Designing a minibinder against human Stonin-2 (STON2)

Target sequence: EEEITVDVRDEFSGIVSKGDNQILQHHVLTRIHILSFLSGLAECRLGLNDILVKGNEIVLRQDIMPTTTTKWIKLHECRFHGCVDEDVFHNSRVILFNPLDACRFELMRFRTVFAEKTLPFTLRTATSVNGAEVEVQSWLRMSTGFSANRDPLTQVPCENVMIRYPVPSEWVKNFRRESVLGEKSLKAKVNRGASFGSTSVSGSEPVMRVTLGTAKYEHAFNSIVWRINRLPDKNSASGHPHCFFCHLELGSDREVPSRFANHVNVEFSMPTTSASKASVRSISVEDKTDVRKWVNYSAHYSYQVALGSIW

Starting binder sequence: KTKTVELKVEGMDGPSKEAFRDAIKILEALSKLPGVESVRVFFEDGTVYVIYDPSKTSPEEIIKAIEEAGFKAELVSVEEK

A model of the two together, with the target as the first chain:
């Protein structure tokens, strides 16, 4: 059976301010992949919501794809697979190509901008370094300014949320390999306050507490990693923040690091949506009327939250 | 403010590579015409919708631009907005 699948993946990267997580700088890289099962030498045309096309479309009525956005986006630094006729793109902004059969490949990539004013959630972080002691606390809140969070019918989850707190290598010797589990009983402990982890003068085991998800040191990232499977959580409806707490205490001052990180790394994916509102407006397969056409959207976010402390 | 003209371009009687490339030429010609705000070409039947500023151009000038590009177009309708 003949079909073509177009995968549109946005990759957001950037830096946000501490506290309110205002976007200080960012960019979005969009990659479009094709997987097709088409007989013969099929020639395909792909139409995007390119601002240079706005109001100037060349289309077949049968090729119009369902509308996903009313926005038009700027495509910068377009790079194309060799199967794309670049002259047609330059003259019409239509991506004309002959796909590789039964082989997923990257058709094109381009740079664009984030379509929202805010990210899906904010992460406020407070850090304290006092000699051989470090405390880190974070409060994560869903952002009401992000469009998908304001309408339950259109809500799209943030999946596989990973918040990484870089840790100097000198501190790693004092970490347990199996960190505190993020079970409900552990959540109750965290809600009782920070005093749980401050009872020892030296040689204390690290304390890591979360109200959602898990936290542990991950050697692959040289970081304490707070992982949350999905946001918003089923129990996030009240607007209460999700909390992370960490207390580290070295056994002696001979290993006190000279510096501590001034940022936190945040990474997550959002299925079924794009960060830029990149959208496929049309898909055409020449000389074929019975082709199943699929468009998938996803976004991956990877950015730094500034902590504001500079040493 | 703006008006929309519907035109029919002769010779576009089915979706083909030739019809697609002809539609590119028509869009390119109309994009150069002052007062044209948008052009949509349905190349399976040669239907063209042009949104234009009537103080800057007219259906007659739009048709003339298409003819100078090598195509013949007939006026179907004009809609006011």
């Amino acid at each position: 059976e003949e079909e073509i699948t177009v995968d549109v993946r946005d990759e957001f990267s950037g830096i946000v301010s501490k506290g309110d997580n205002q976007i200080l700088q960012h960019h979005v890289l969009t990659r479009i992949h094709i997987l097709s099962f088409l007989s013969g030498l099929a020639e395909c045309r792909l139409g995007l919501n390119d601002i240079l096309v706005k109001g100037n479309e060349i289309v077949l009525r049968q090729d119009i794809m369902p509308t996903t956005t009313t926005k038009w986006i700027k495509l910068h630094e377009c790079r194309f697979h060799g199967c794309v006729d670049e002259d047609v793109f330059h003259n019409s902004r239509v991506i004309l190509f002959n796909p590789l059969d039964a082989c997923r490949f990257e058709l094109m990539r381009f740079r664009t901008v984030f379509a929202e004013k805010t990210l899906p959630f904010t992460l406020r972080t407070a850090t304290s370094v006092n000699g051989a002691e470090v405390e880190v606390q974070s409060w994560l809140r869903m952002s009401t300014g992000f469009s998908a969070n304001r309408d339950p019918l259109t809500q799209v989850p943030c999946e596989n949320v990973m918040i990484r707190y870089p840790v100097p290598s000198e501190w790693v010797k004092n970490f347990r390999r199996e960190s505190v589990l993020g079970e409900k009983s552990l959540k109750a402990k965290v809600n009782r306050g920070a005093s749980f982890g401050s009872t020892s003068v030296s040689g204390s085991e690290p304390v890591m507490r979360v109200t959602l998800g898990t936290a542990k040191y991950e050697h692959a990232f040289n970081s304490i990693v707070w992982r949350i499977n999905r946001l918003p959580d089923k129990n996030s409806a009240s607007g209460h923040p999700h909390c992370f707490f960490c207390h580290l205490e070295l056994g002696s001052d001979r290993e006190v690091p000279s510096r501590f990180a001034n940022h936190v790394n945040v990474e997550f994916s959002m299925p079924t949506t794009s960060a830029s509102k990149a959208s496929v407006r049309s898909i055409s397969v020449e000389d074929k009327t019975d082709v199943r056409k699929w468009v998938n959207y996803s976004a991956h976010y990877s950015y730094q939250v500034a902590l504001g402390s500079i040493w | 403010k703006t008006k929309t003209v519907e035109l029919k371009v002769e010779g576009m009687d089915g979706p083909s590579k030739e019809a697609f490339r002809d539609a590119i030429k028509i869009l390119e010609a109309l994009s150069k015409l002052p007062g044209v705000e948008s052009v949509r070409v349905f190349f399976e039947d040669g239907t063209v919708y042009v949104i234009y500023d009537p103080s800057k151009t007219s259906p007659e000038e739009i048709i003339k631009a298409i003819e100078e590009a090598g195509f013949k177009a007939e006026l179907v309708s004009v809609e006011e907005k």

All structures and effects described here are predictions from a structural model, plausible but not verified by measurement.

1. The first round applies p.Arg21Ile + p.Ala23Met to the starting binder and is predicted to diminish binding. Both positions lie in the binder's first helix, where residue 21 makes no lasting contact with the target before or after. The small Ala23 rests against target Ile58, whereas the longer methionine only grazes it, and the binder's Ile24 loses its own contact with Ile58. A poorer fit around this hydrophobic side chain is a plausible cause, although the two mutations are not tested separately. The starting sequence remains the working design.

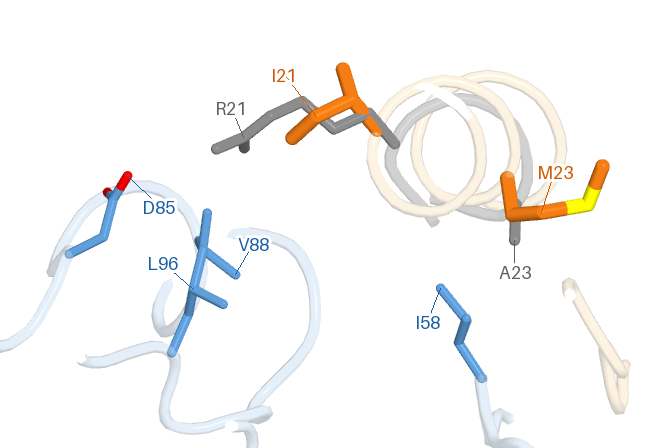
The binder's p.Arg21Ile + p.Ala23Met with target Ile58, Asp85, Val88 and Leu96, showing old side chains in gray, new ones in orange and target residues in blue. Each close-up shows one of several predicted models, with close polar atoms joined by dashes; some don't hold up in repeat predictions, and the text doesn't count them.

2. With p.Phe20Trp + p.Glu37Lys, predicted binding is about the same. In the first helix, the binder's Phe20 lies against target Arg45, Ile58, Val88 and Val94. The larger tryptophan gives up Ile58 and reaches target Leu96, which may amount to an even exchange of nonpolar surface. In the binder's second strand, Lys37 brushes target Asn56, where glutamate had no stable partner. Neither mutation is kept.

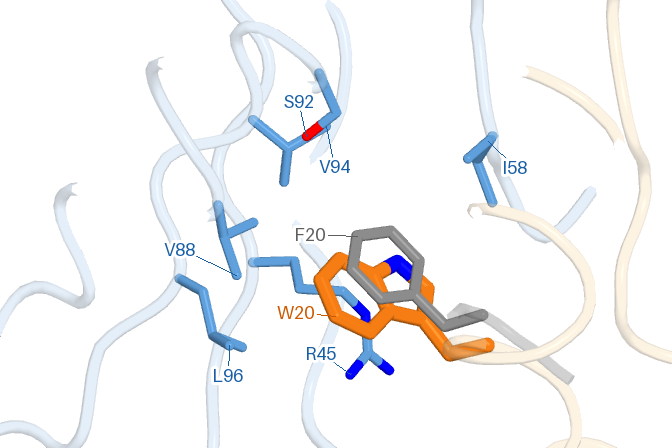
The binder's p.Phe20Trp with target Arg45, Ile58, Val88, Ser92, Val94 and Leu96.

3. The combination p.Ser16Thr + p.Ile24Met + p.Glu37Arg leaves predicted binding essentially unchanged. Thr16, in the loop before the binder's first helix, makes light contact with target Arg45 and Glu286. The binder's Met24 preserves isoleucine's contact with target Ile58 but not with Ser92, and its residue 37 stays unengaged. Either hydrophobic side chain at position 24 seems able to cover Ile58. The working design stays as it is.

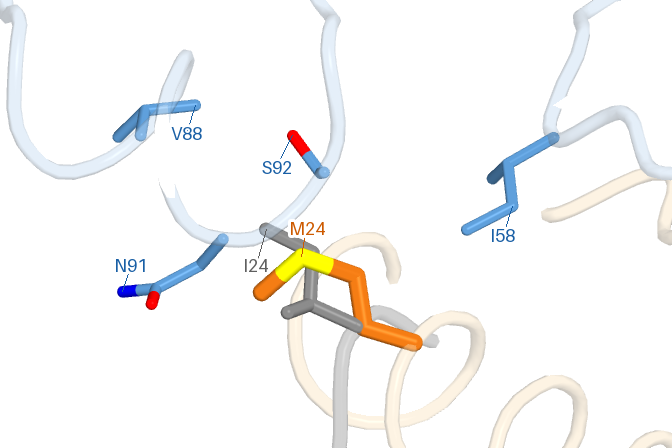
The binder's p.Ile24Met with target Ile58, Val88, Asn91 and Ser92.

4. Next comes p.Lys17Arg + p.Phe43Met, with no appreciable effect on modelled binding. In the binder's first helix, Arg17 retains lysine's salt bridge to target Glu43 and adds one to Glu286. At binder loop position 43, methionine still lies against target Ile58 and Leu60 and keeps the backbone hydrogen bond to Val59, though it no longer packs against that valine. The binder's Ile24 also slips off target Ile58. These gains and losses may cancel, and the pair is dropped.

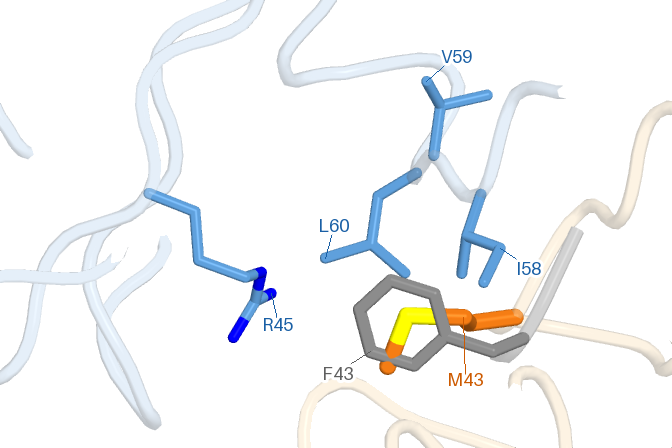
The binder's p.Phe43Met with target Arg45, Ile58, Val59 and Leu60.

5. The pair p.Leu27Met + p.Ser31Gln, both in the first helix, is predicted to boost binding. The binder's Leu27 touches target Asn56 and Ile58, and methionine extends this to Glu57. These target residues belong to the strand that pairs with the binder's second strand, and a flexible, unbranched side chain may settle along it more closely. Binder residue 31 only skims target Asn56 as either serine or glutamine. The contacts thus point toward Met27, but they cannot apportion the credit. Both mutations enter the working design.

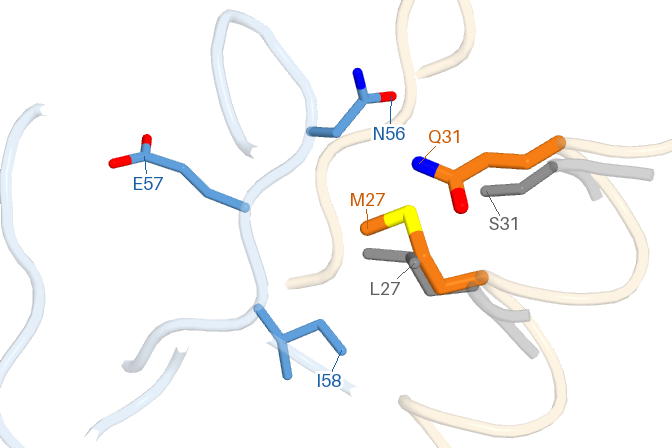
The binder's p.Leu27Met + p.Ser31Gln with target Asn56, Glu57 and Ile58.

6. Adding p.Pro15Met + p.Phe20Trp + p.Phe43Leu is predicted to boost binding slightly. At binder loop position 15, proline meets only target Leu60, while methionine also reaches Asp287, Lys288 and Thr289. The binder's Phe20, which in this background contacts target Arg45 and Ile58, gains Ser284 on becoming tryptophan. Its Leu43 loses phenylalanine's packing against target Val59 but holds the backbone hydrogen bond and the contacts with Ile58 and Leu60. The wider footprint may explain the small gain, and all three mutations are carried forward.

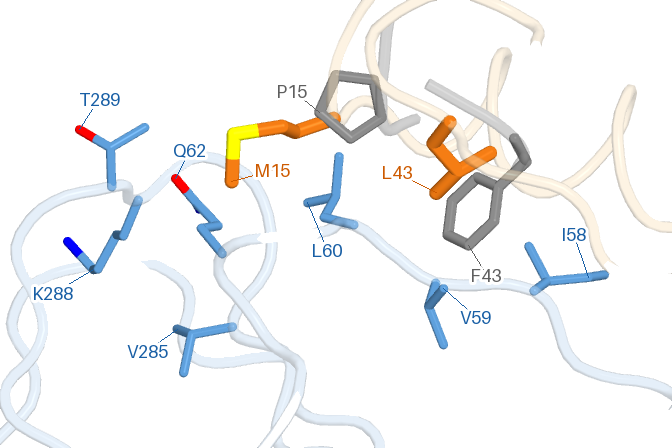
The binder's p.Pro15Met + p.Phe43Leu with target residues including Ile58, Val59, Leu60, Lys288 and Thr289.

7. After p.Lys17Arg + p.Ile51Lys, predicted binding holds steady. The binder's Arg17 keeps a backbone hydrogen bond with target Glu286 but loses the packing that lysine provides there. Position 51, in the binder's third strand, does not engage the target as either residue, which may be why a new charge is tolerated. Neither mutation is adopted.

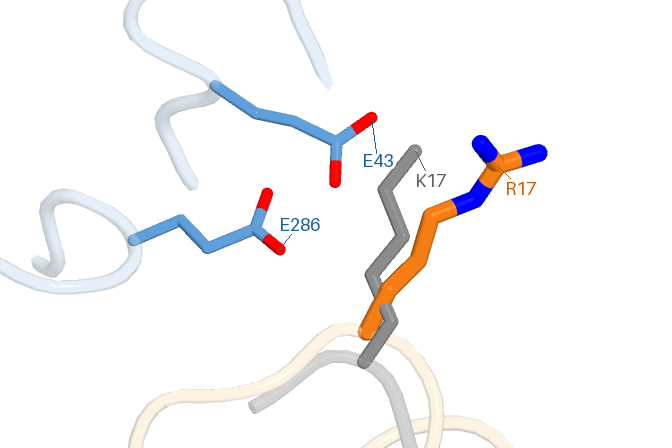
The binder's p.Lys17Arg with target Glu43 and Glu286.

8. The set p.Met15Pro + p.Ser16Thr + p.Leu43Ile makes little difference to computed binding. The binder's restored Pro15 touches target Leu60 and Thr289 but not Asp287 or Lys288, and its Thr16 only grazes target Asp287. Isoleucine branches closer to the backbone than leucine, and at position 43 it loses target Ile58 while retaining Leu60 and the hydrogen bond to Val59. New interactions may compensate, including binder Phe42 against target Ile64 and a hydrogen bond from binder Thr47 to target Arg61. The working design is unaltered.

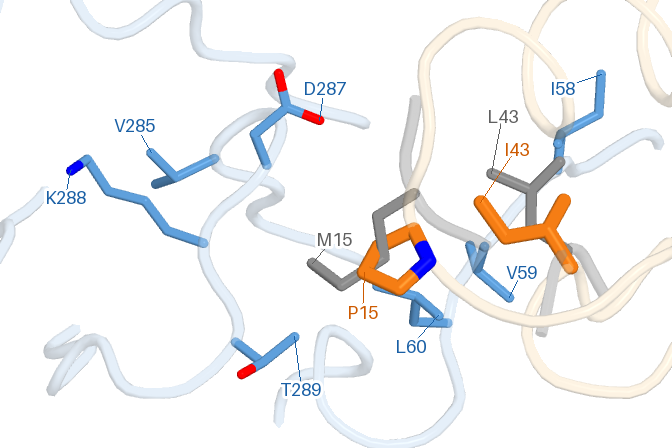
The binder's p.Met15Pro + p.Leu43Ile with target residues including Ile58, Leu60, Asp287, Lys288 and Thr289.

9. Binding is expected to stay about level with p.Ser16Thr + p.Lys17Arg + p.Arg21Glu + p.Leu43Ile. The binder's Arg17 trades packing against target Glu286 for a salt bridge with target Glu43, and its Ile43 again lets go of target Ile58. Residue 16 of the binder remains at the fringe of the interface. Reversing the charge at position 21 creates no lasting contact, consistent with a side chain outside the binding surface. None of these mutations is retained.

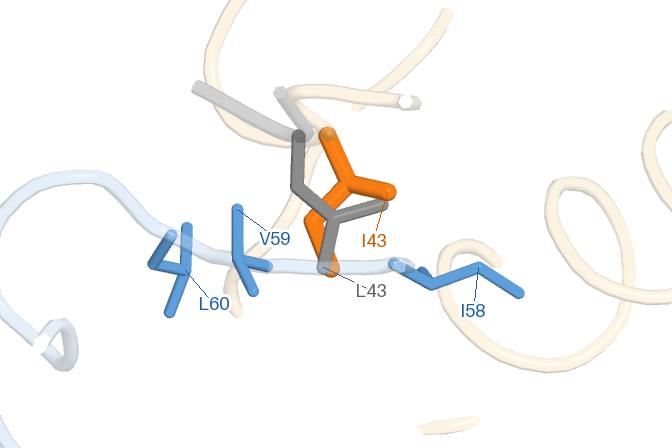
The binder's p.Leu43Ile with target Ile58, Val59 and Leu60.

10. The round with p.Ile24Met + p.Leu43Ile is predicted to be neutral for binding. The binder's Met24 covers target Ile58 as isoleucine does, and its Ile43 keeps target Leu60 and the backbone bond to Val59 while losing Ile58. Binder Met15 also comes away from target Leu60. The interface appears to absorb these losses, and the working design stands.

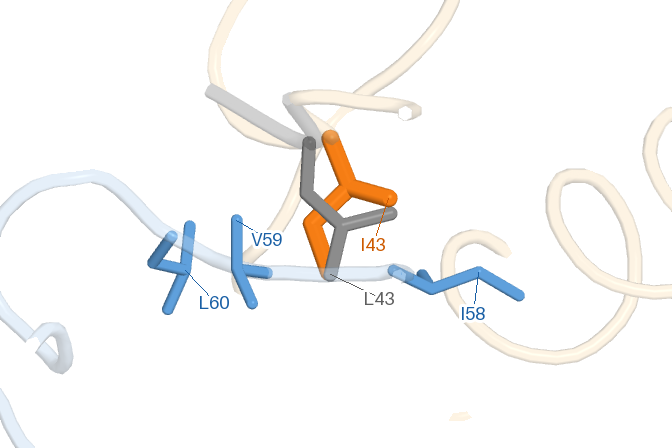
Target Ile58, Val59 and Leu60 beside the binder's p.Leu43Ile.

11. Taken as a pair, p.Lys17Arg + p.Leu43Ile is predicted to diminish binding. The binder's Arg17 leans on target Glu43 without forming a salt bridge, and keeps only the backbone hydrogen bond with Glu286. Binder residue 43 loses target Ile58, and binder Met15 loses target Leu60. The contacts do not readily explain the result, since those two losses are tolerated in round 10, as are both mutations in round 9. The pair is discarded.

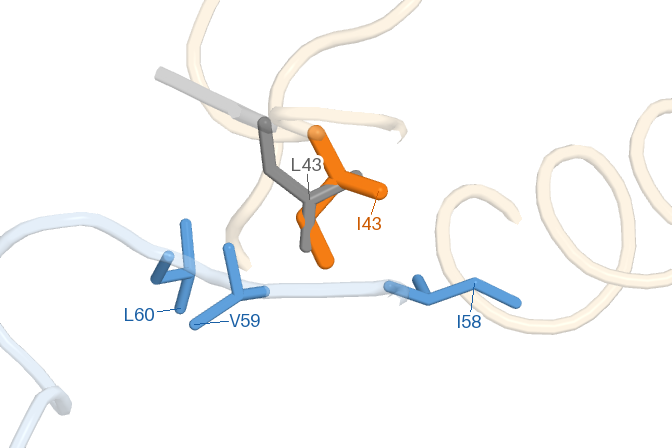
The p.Leu43Ile site of the binder, shown with target Ile58, Val59 and Leu60.

12. For p.Met15Pro + p.Lys17Arg + p.Ile24Met + p.Glu28Arg + p.Leu43Ile, the prediction is a slight boost in binding. In the binder's first helix, Met24 now reaches target Ser92 as well as Ile58, and Arg28 brushes target Asn91, where glutamate had no stable contact. Other binder contacts shrink: Pro15 keeps only target Leu60, Arg17 hardly meets target Glu286, and Ile43 loses target Ile58. Better contact with the target helix bearing Asn91 and Ser92 may outweigh these losses, but no single mutation can be credited. All five pass into the working design.

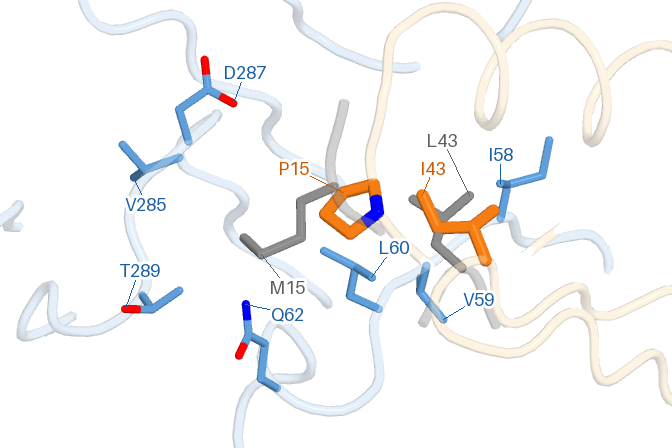
The binder's p.Met15Pro + p.Leu43Ile with target residues including Ile58, Val59, Leu60, Asp287 and Thr289.

13. The single mutation p.Met27Asn is predicted to diminish binding sharply. The binder's Met27 spans target Asn56, Glu57 and Ile58. The shorter, polar asparagine touches only Asn56 and forms a hydrogen bond to its backbone. The neighboring binder strand is affected too, with Ser38 losing its packing against target Gly55 and Arg40 against target Glu57. Because this mutation stands alone, the effect belongs to position 27, and it suggests that a new hydrogen bond cannot replace nonpolar coverage of the target strand. The working design keeps methionine.

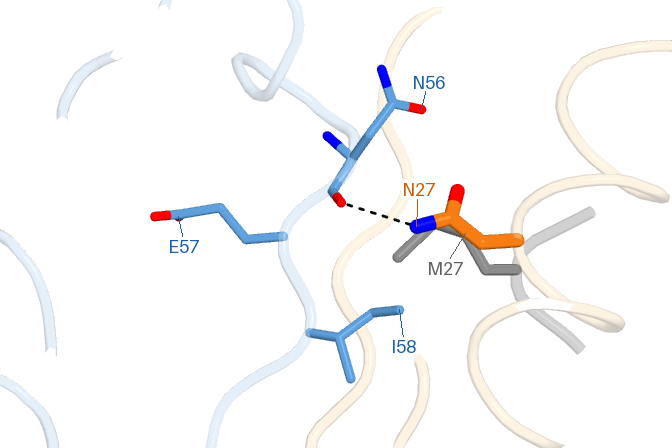
The binder's p.Met27Asn with target Asn56, Glu57 and Ile58.

14. Introducing p.Ser16Thr + p.Asp22Ala + p.Glu37Lys scarcely alters predicted binding. The binder's Thr16 makes glancing contact with target Glu286 and Asp287, which serine does not in this background. Next to it, Pro15 gains a backbone hydrogen bond with target Asp287 and settles against Asp287 and Thr289. Binder residue 22, in the first helix, remains out of contact, and residue 37 still just skims target Asn56. The extra loop contacts bring no evident benefit, and the mutations are set aside.

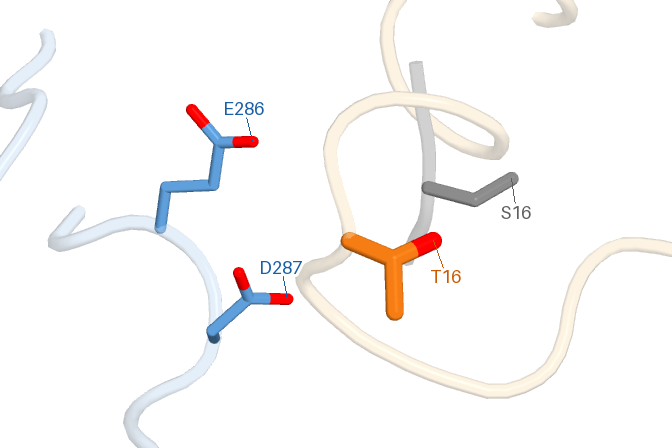
The binder's p.Ser16Thr with target Glu286 and Asp287.

15. With p.Ser16Thr + p.Lys25Glu + p.Glu37Lys, modelled binding is much as before. The binder's Pro15 and Thr16 gain the same contacts as in round 14, and its helix residue 25 stays clear of the target with either charge. Meanwhile, binder Val39 loses its backbone hydrogen bond with target Gly55, and binder Arg40 no longer lies against target Glu57. Contact around target Asp287 again seems to add little, and the mutations are not kept.

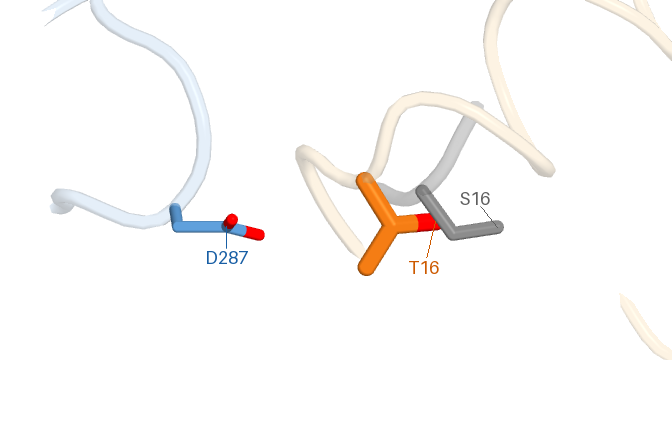
The binder's p.Ser16Thr with target Asp287.

The best design overall is the working design from round 12. Relative to the start it carries p.Lys17Arg + p.Phe20Trp + p.Ile24Met + p.Leu27Met + p.Glu28Arg + p.Ser31Gln + p.Phe43Ile, with position 15 back at proline. Together these mutations are predicted to boost binding greatly, although confidence in the modelled interface is only moderate.

Final binder sequence: KTKTVELKVEGMDGPSREAWRDAMKIMRALQKLPGVESVRVFIEDGTVYVIYDPSKTSPEEIIKAIEEAGFKAELVSVEEK

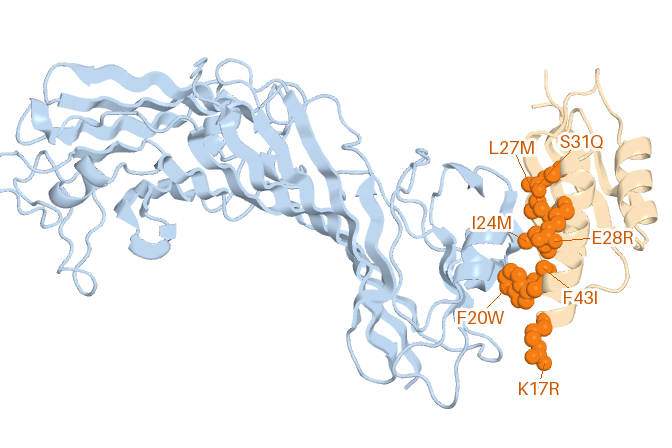
The whole final complex, with the target in pale blue, the binder in pale orange and the side chains that differ from the start as orange spheres.

The predictions favor a binder that pairs with the target's Gly55 to Val59 segment and surrounds target Ile58 with nonpolar side chains. Binder residues 39, 41 and 43 supply the backbone hydrogen bonds. Alongside them, binder Phe42 lies against target Val59 and Arg61, binder Arg40 forms a salt bridge with target Glu57, and binder Glu44 and Asp45 pair with target Arg61. Of these positions only 43 is varied, and it accommodates several hydrophobic residues, each touching target Leu60.

On the binder's first helix, the favored pattern is an aromatic residue at 20, alanine at 23, isoleucine or methionine at 24 and, most clearly, a long nonpolar side chain such as methionine at 27. The predictions argue strongly against a short polar residue at 27, and more tentatively against extra bulk at 23. Arg17 with Ile43 calls for caution, as its predicted effect depends on the accompanying mutations. Charge changes at binder positions 22, 25, 37 and 51, or threonine at 16, offer little in the combinations tried.